# Substitutions in a minibinder against a phage tail protein

The starting design is a three-helix, 63-residue minibinder resting against the strands and loops of the tail completion and sheath stabilizer protein from an uncultured Caudovirales phage. All structures and changes in binding here come from computation, with nothing measured.

Target: MNGYLTIIDKIKTQLESEEFVNSISEGSLFDVDFNKITIFPLVHIIVNNFTFDERTITCNLSILAMDNVDVSTEQITDDFVGNDNVQWVTNTTLLILNRLYQQLKRGDLYDDGFQVLDTANVEPFQERFENLIAGNTMTLDVVFQNDMSIC

Starting binder: SLEARRQLAREMMEIVLRYIRENGLSGDDVERMRRELEERAEKGNTIELTILFFSIMASLQNQ

In silico complex, binder last:
């Protein structure tokens, strides 16, 4: 599946250029090597599904960009009230995902044979067990040719 | 289907629970994790499960 591998490679290459991103992983939790240290900030890539059509294959991807937010107990000596680190992480991950989206959409290389659909849905998230994780999930569709369309 | 998503989420939950037990979280923490994982698994929400897993990993790495 050359189109799929090309898309994943391009995503990884773009994310490797982001100074904020320390680790990039892909796959389900079944594939995660639990003996390796996952280093935050991280981006995780999920392939949700493929849809076959006679001439096209559509891949639905979710890309999670996140960081471990250290909720500061710093003095509230100014007017600000809230989690500055959460807002910063949310904005930073949003910018990283938007840069990725724009590169994928504008990177219509003649050899790649894929097209990112017009919009990507981006949802912020927060999750706390002990430490707060914050970030964004971007979901998008990528369409490429079905090379097995014969006759 | 929702039922297929629930089954997948339950399998993911068991993997995460095994990881938690092997990496030394306290009994109270394990039980809290179990409840949260079960909640998300019942919904079949594998994205939320994945995010919760990374929250758990972040907590272990800060210890």
């Amino acid at each position: 599946m050359n189109g799929y591998l090309t898309i994943i490679d391009k995503i990884k290459t773009q994310l490797e250029s982001e100074e904020f991103v320390n680790s990039i992983s892909e796959g389900s939790l079944f594939d995660v090597d639990f003996n390796k240290i996952t280093i935050f900030p991280l981006v995780h890539i999920i392939v949700n599904n493929f849809t076959f059509d006679e001439r096209t294959i559509t891949c639905n991807l979710s890309i999670l960009a996140m960081d471990n937010v250290d909720v500061s107990t710093e003095q509230i000596t100014d007017d600000f009230v809230g989690n500055d680190n959460v807002q910063w992480v949310t904005n930073t991950t949003l910018l990283i995902l938007n840069r990725l989206y724009q590169q994928l959409k504008r990177g219509d290389l003649y050899d790649d044979g894929f097209q990112v659909l017009d919009t990507a849905n981006v949802e912020p998230f927060q999750e706390r067990f002990e430490n707060l994780i914050a970030g964004n999930t971007m979901t998008l569709d990528v369409v490429f040719q079905n090379d097995m369309s014969i006759c | 289907s929702l039922e297929a998503r629930r089954q997948l989420a339950r399998e993911m939950m068991e993997i995460v629970l095994r990881y938690i037990r092997e990496n030394g979280l306290s009994g109270d923490d394990v039980e809290r994790m179990r409840r949260e994982l079960e909640e998300r698994a019942e919904k079949g929400n594998t994205i939320e499960l994945t995010i919760l897993f990374f929250s758990i990993m972040a907590s272990l790495q800060n210890q």

Binder helix 1 lies along target L29, F30 and F34. Helix 2 meets target F129 and forms salt bridges with E127 and E130. Helix 3 crosses the target's strands, with its I51 on target L64, F125 and E127, and its F54 on target F40, L42, H44 and M66. Every substitution below is in the binder, and each variant is built on the running best.

## L17→R and R40→K

L17 has no steady target contact, while R40 forms a salt bridge with target E127. Relative to the starting design, the pair makes the predicted interaction much stronger.

Neither new side chain holds a contact, so the bridge is gone. Helix 1 engages more, though: its E14 reaches target F30, I15 reaches target L29, and E22 hydrogen-bonds to target N35. The benefit may be an indirect shift in seating. Both substitutions are carried forward.

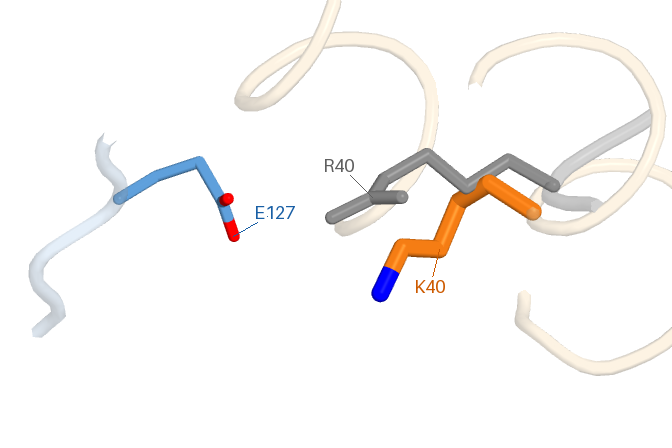
R40→K beside target E127, with the old side chain gray, the new one orange and the target's residues blue. Each close-up shows one of several predicted models, with close polar atoms joined by dashes; a bond that most other predictions lack is treated as absent in the text.

## M12→F and I15→R

M12 touches target L29, and I15 sits against target L29, F30 and F34. Predicted affinity falls far below that of the running best.

F12 moves onto target F30 and F34, while R15 touches F34 and hydrogen-bonds to the target backbone at F30 and V32. Neither reaches L29, and the binder's bonds to target N35 disappear. Extra bulk and a charge in this hydrophobic patch plausibly displace helix 1.

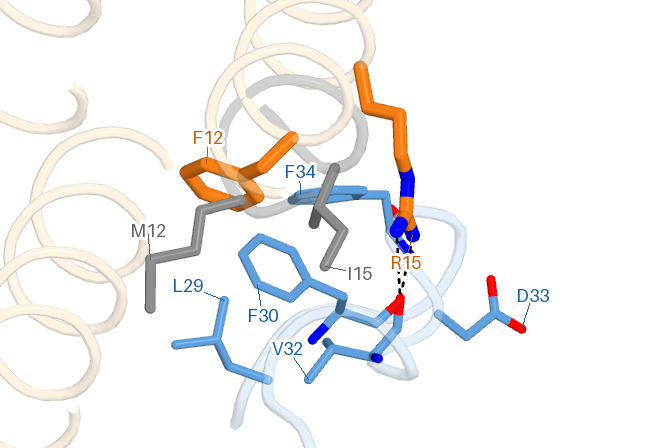
I15→R and M12→F with target L29, F30, V32, D33 and F34.

## I51→P, S55→G and S59→Q

I51 covers target L64, F125 and E127, S55 hydrogen-bonds to the target backbone at F129 and N131, and S59 touches target E130. For this variant, binding probably deteriorates.

P51 keeps the same partners and Q59 adds target F129, but G55 only grazes the target and loses both bonds. Proline and glycine also tend to destabilize helices, which could matter in helix 3.

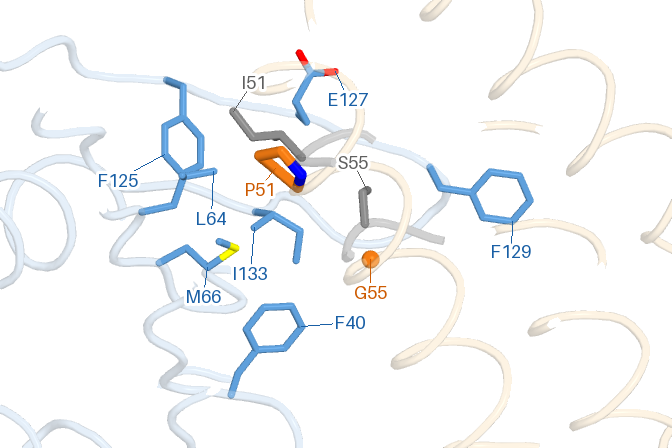
I51→P and S55→G with target F40, L64, M66, F125, E127, F129 and I133.

## Q7→E, D28→E and N45→T

None of these positions, one in helix 1 and two in binder loops, makes a lasting target contact. The modelled binder ends up binding about as well as before.

The replacements also stay clear of the target, which likely explains the tolerance. They are not kept.

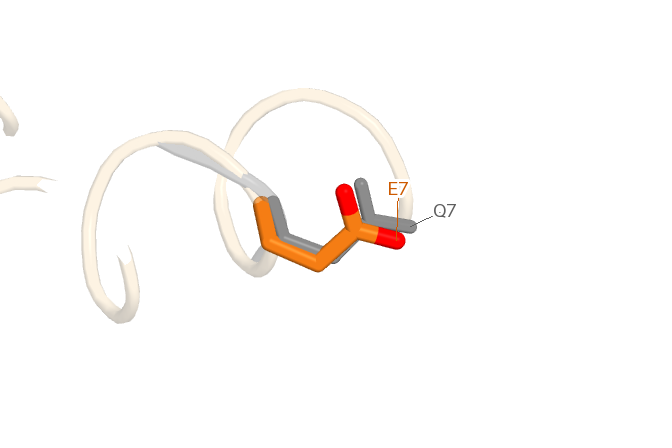
Q7→E, with no target residue near enough to draw.

## D28→E and N45→T

Here the two loop residues, both out of contact, change on their own. Carrying them, the binder forms a predicted interaction that roughly matches that of the running best.

Again neither engages the target. Comparison with the previous variant suggests that Q7→E is neutral too. The running best stays as it is.

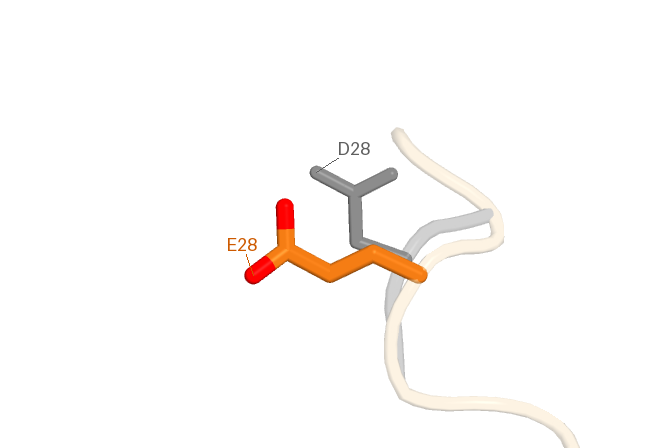
D28→E, with no target residue close enough to show.

## E11→F and A58→Q

E11 lies against target F30, and A58 against target F40 and N68. If these substitutions are made, binding is likely to be poorer.

F11 adds target L29 and Q58 adds target I133, but their neighbours pay: binder E14 and I15 lose target F30, and binder F54 loses target F40. The larger side chains may crowd out existing packing.

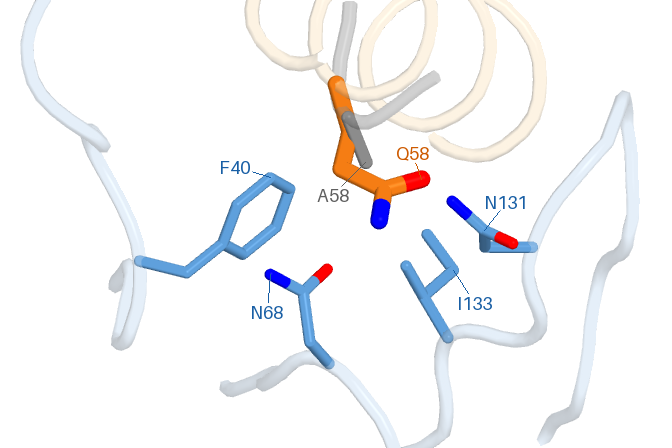
A58→Q with target F40, N68, N131 and I133.

## I15→L, S55→A and Q61→R

I15 touches target L29, F30 and F34, and S55 bonds to the target backbone at F129 and N131. Q61 touches target I39 and bonds to the backbone of target F34. Relative to the running best, the predicted interaction is neither stronger nor weaker.

L15 loses F34, and A55 trades its bonds for packing on target E127 and I133. R61 adds backbone bonds to target K36 and I37. Gains and losses may cancel, and the serine's hydroxyl appears dispensable in this combination. Nothing is carried forward.

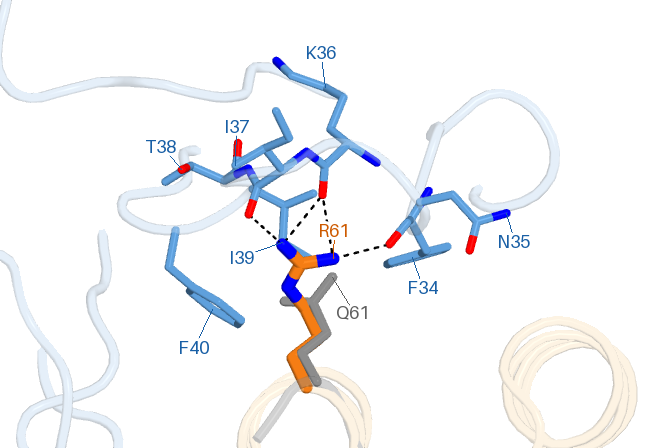
Q61→R with target F34, N35, K36, I37, T38, I39 and F40.

## I15→L, T46→I and S55→N

I15 rests on target L29, F30 and F34, T46 has no steady partner, and S55 makes its two backbone bonds. Computed affinity is diminished versus the running best.

L15 again misses target F34, and binder I46 makes no contact. N55 bonds to target E127 and N131 and packs widely, yet binder M33 loses target F129 and binder L52 loses target E127. Asparagine may fit this spot awkwardly despite its bonds.

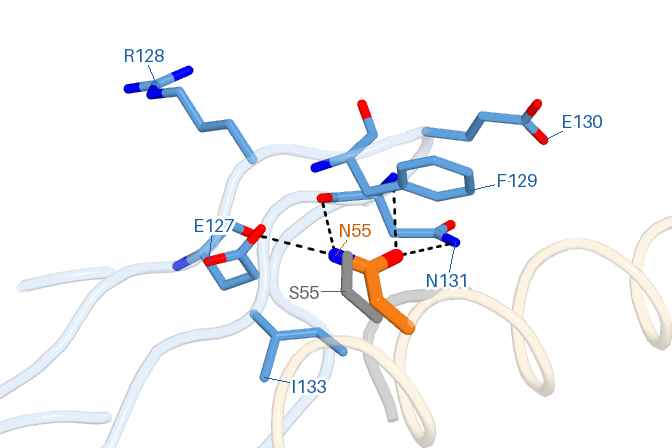
S55→N with target E127, R128, F129, E130, N131 and I133.

## S55→F and A58→W

Both residues are small: S55 bonds to the target's F129–N131 loop, and A58 meets target F40 and N68. For this variant, predicted binding deteriorates sharply.

F55 spreads across the target from E127 to I133, and W58 adds target N131. Meanwhile binder F54 loses target M66, and binder M33 loses target F129. Two big rings probably prop helix 3 out of its seat.

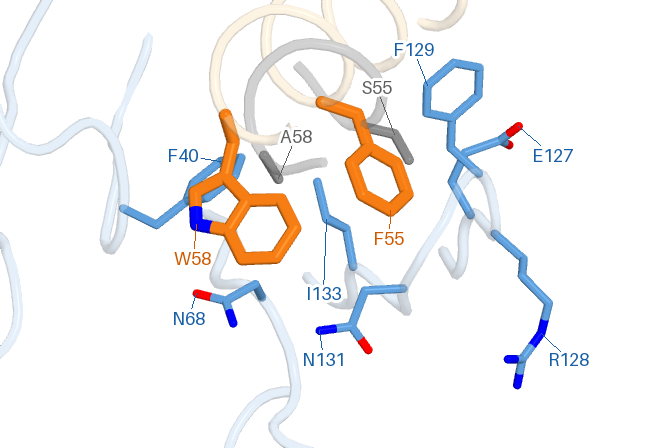
S55→F and A58→W with target F40, N68, E127, R128, F129, N131 and I133.

## E36→Y and L52→V

E36 touches target F129, and L52 touches target E127. The binder is expected to end up binding about as well as before.

Both contacts survive, and Y36 adds hydrogen bonds to target E127 and the R128 backbone. Binder S55 loses its bond to target N131, so this may be an even trade. The pair is not kept.

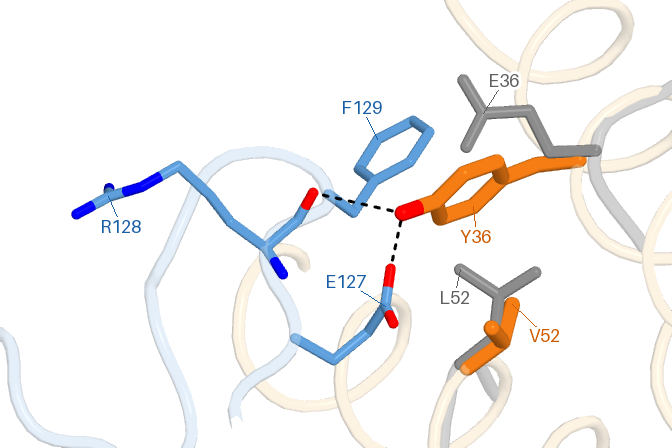
E36→Y and L52→V with target E127, R128 and F129.

## M12→Q, D28→E and N45→T

M12 contacts target L29, while the two loop residues sit clear of the interface. Carrying these substitutions, the binder forms a predicted interaction stronger than that of the running best.

The loop pair was neutral alone, which points to M12→Q. Q12 holds no target contact, but binder E11 now hydrogen-bonds to target S28, and binder R18 to the backbone of target F30. Removing a hydrophobic side chain here may let helix 1 settle differently. All three are carried forward.

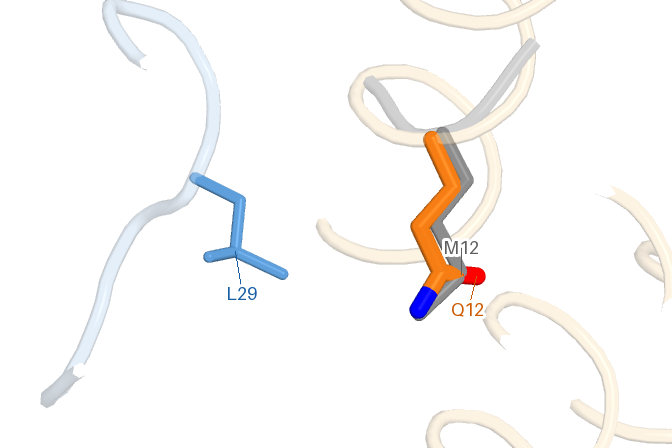
M12→Q beside target L29.

## N23→Q, F54→L and I56→W

N23 hydrogen-bonds to target N35, F54 nestles among target L29, I39, L42, H44 and M66, and I56 touches target F129. With these changes, binding is likely to be far poorer.

Q23 and W56 keep their partners, but L54 reaches only L42 and M66. An underfilled pocket is a plausible cause. The tryptophan may also interfere, since binder M33 and S55 both lose target F129.

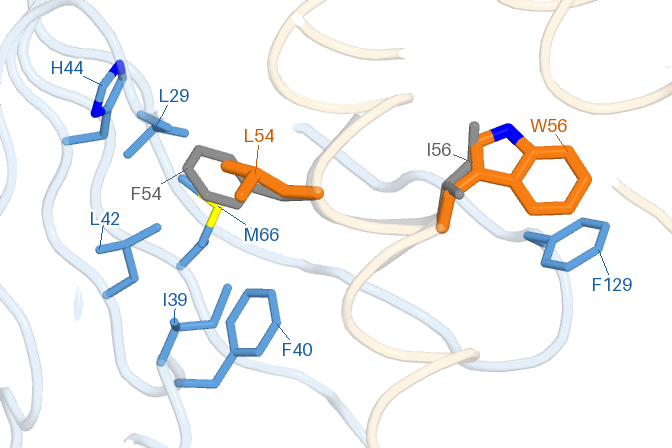
F54→L and I56→W with target L29, I39, F40, L42, H44, M66 and F129.

## I15→L and M33→I

I15 spans target L29, F30 and F34, and M33 leans on target F129. Relative to the running best, the pair makes the modelled interaction weaker.

I33 retains F129, while L15 once more lacks F34. The binder's bonds from E11 and R18 also vanish, suggesting a less snug helix 1. Leucine was tolerated in one earlier combination, so it cannot be blamed alone.

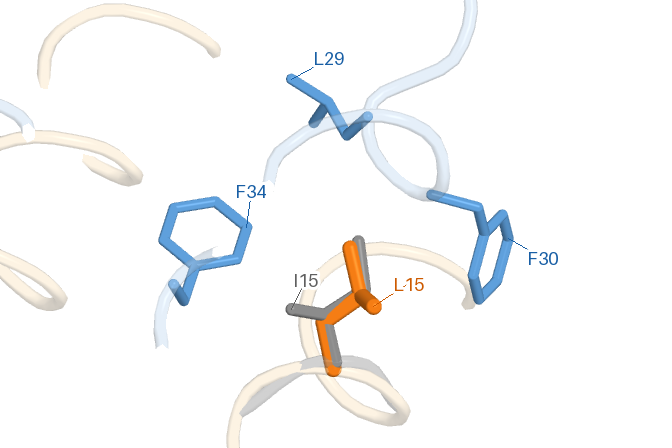
I15→L with target L29, F30 and F34.

## I51→V, S55→T and Q61→E

I51 contacts target L64, F125 and E127. S55 bonds to the target backbone at F129 and N131, and Q61 does so at F34. Predicted affinity drops below that of the running best.

The shorter V51 loses L64, T55 packs against the loop without hydrogen bonds, and E61 bonds to the backbone of target I39 instead. Several small misfits may add up.

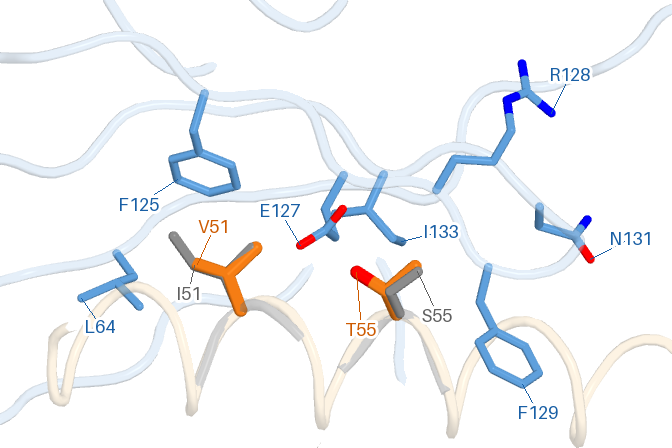
S55→T and I51→V with target L64, F125, E127, R128, F129, N131 and I133.

## R18→V and M33→Y

R18 hydrogen-bonds to the backbone of target F30, and M33 touches target F129. For this variant, binding probably deteriorates a great deal.

Y33 still meets F129, but V18 has neither the reach nor a donor group for the bond. Binder E11 also loses target S28. Helix 1 may be less well anchored, though the tyrosine's bulk could contribute.

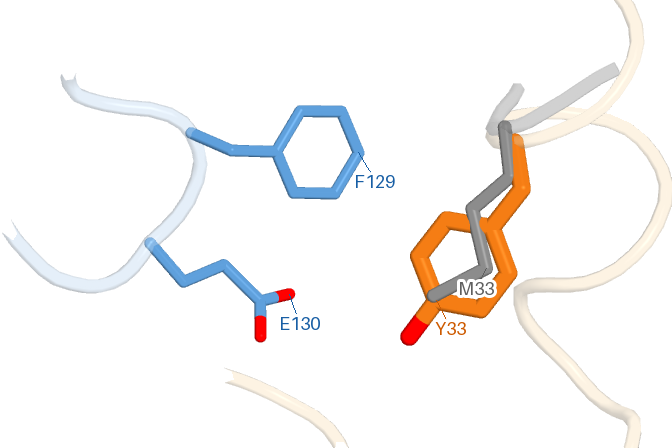
M33→Y with target F129 and E130.

## E11→V, E14→R and Q61→R

E11 and E14 both lie against target F30, and E11 also bonds to target S28. Q61 engages target F34 and I39. The modelled binder ends up binding much worse.

V11 and R14 only brush F30, and R61 rests on target T38 without its earlier backbone bonds. Since Q61→R appeared in a neutral variant, the loosened hold around F30 is the likelier cause.

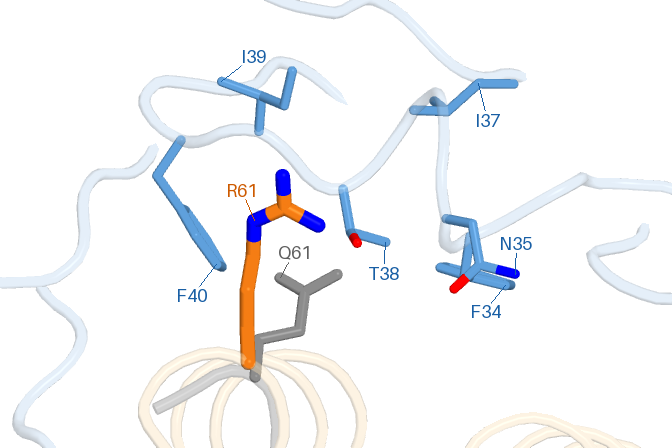
Q61→R with target F34, N35, I37, T38, I39 and F40.

## E11→Q, E22→R and E36→G

E11 engages target S28 and F30, E22 bonds to target N35, and E36 touches target F129. With these substitutions, the binder's predicted interaction is weaker than that of the running best.

R22 keeps N35 and adds target F34, but Q11 and G36 hold no contacts, and binder R18 and N23 lose their bonds. Glutamate's charge may matter at position 11, and glycine may loosen helix 2.

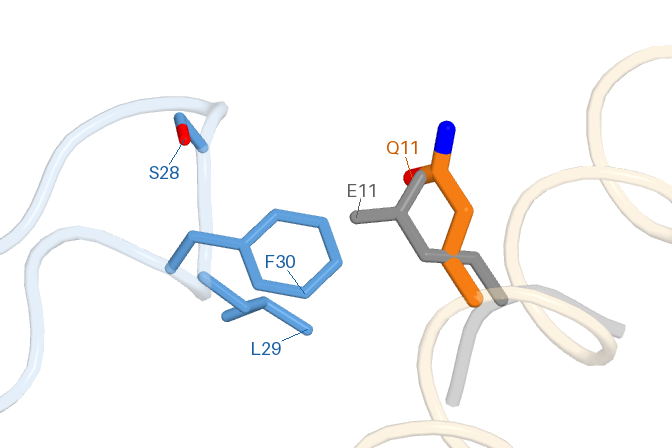
E11→Q with target S28, L29 and F30.

## E11→D and L52→F

E11 bonds to target S28 while lying against F30, and L52 meets target E127. If both are replaced, binding is likely to be poorer.

F52 adds target F129, although binder S55 loses its bond to target N131. D11 keeps the charge but misses S28 and scarcely reaches F30, suggesting that length matters here.

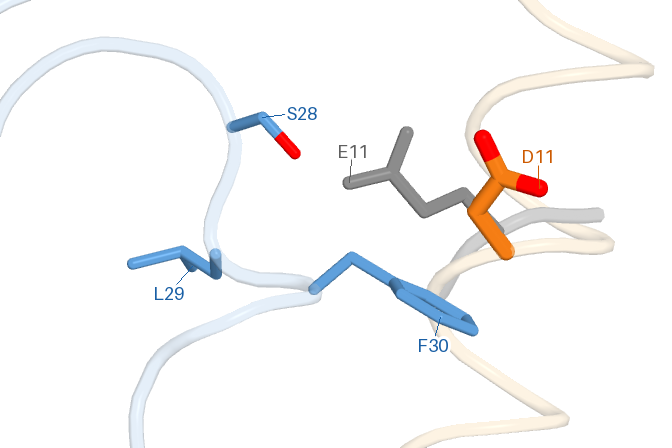
E11→D with target S28, L29 and F30.

## What this target wants

The best design carries M12→Q, L17→R, D28→E, R40→K and N45→T. It has a confidently modelled interface and is predicted to bind far better than the start.

Final binder: SLEARRQLAREQMEIVRRYIRENGLSGEDVERMRRELEEKAEKGTTIELTILFFSIMASLQNQ

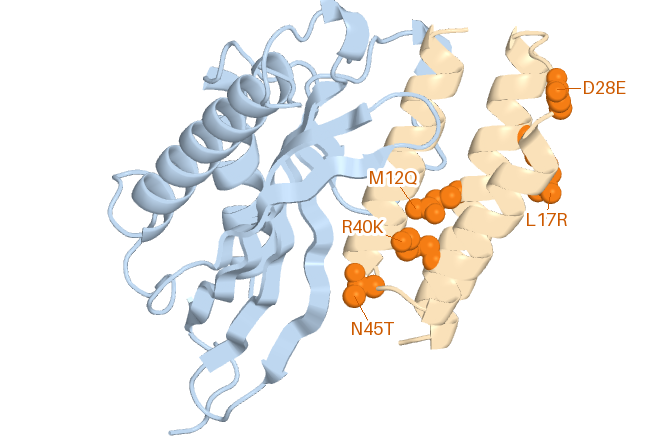
The final complex, with the target pale blue, the binder pale orange and side chains that differ from the start as orange spheres.

Most substitutions came in groups, so preferences at single positions are inferences. On helix 1, the predictions favor hydrophobic I15 against target L29, F30 and F34, with polar glutamine at position 12. Around it, they favor long polar side chains: E11 for target S28 and F30, E14 for F30, and R18 for the F30 backbone. Binder E22 and N23 supply hydrogen bonds to target N35.

On helix 3, they favor aromatic F54 in the pocket around target L42, H44 and M66, and an isoleucine at 51 that reaches target L64. Positions 55 and 58 do best small, with serine or possibly alanine at 55 and alanine at 58. Helix 2 covers target F129 with R32, M33 and E36, and needs no salt bridge from position 40.

The predictions argue against bulk at binder positions 55 and 58, charge at 15, smaller side chains at 18 and 54, replacing E11, and proline or glycine within the helices. Extra contacts from one larger residue often come at the expense of its neighbours.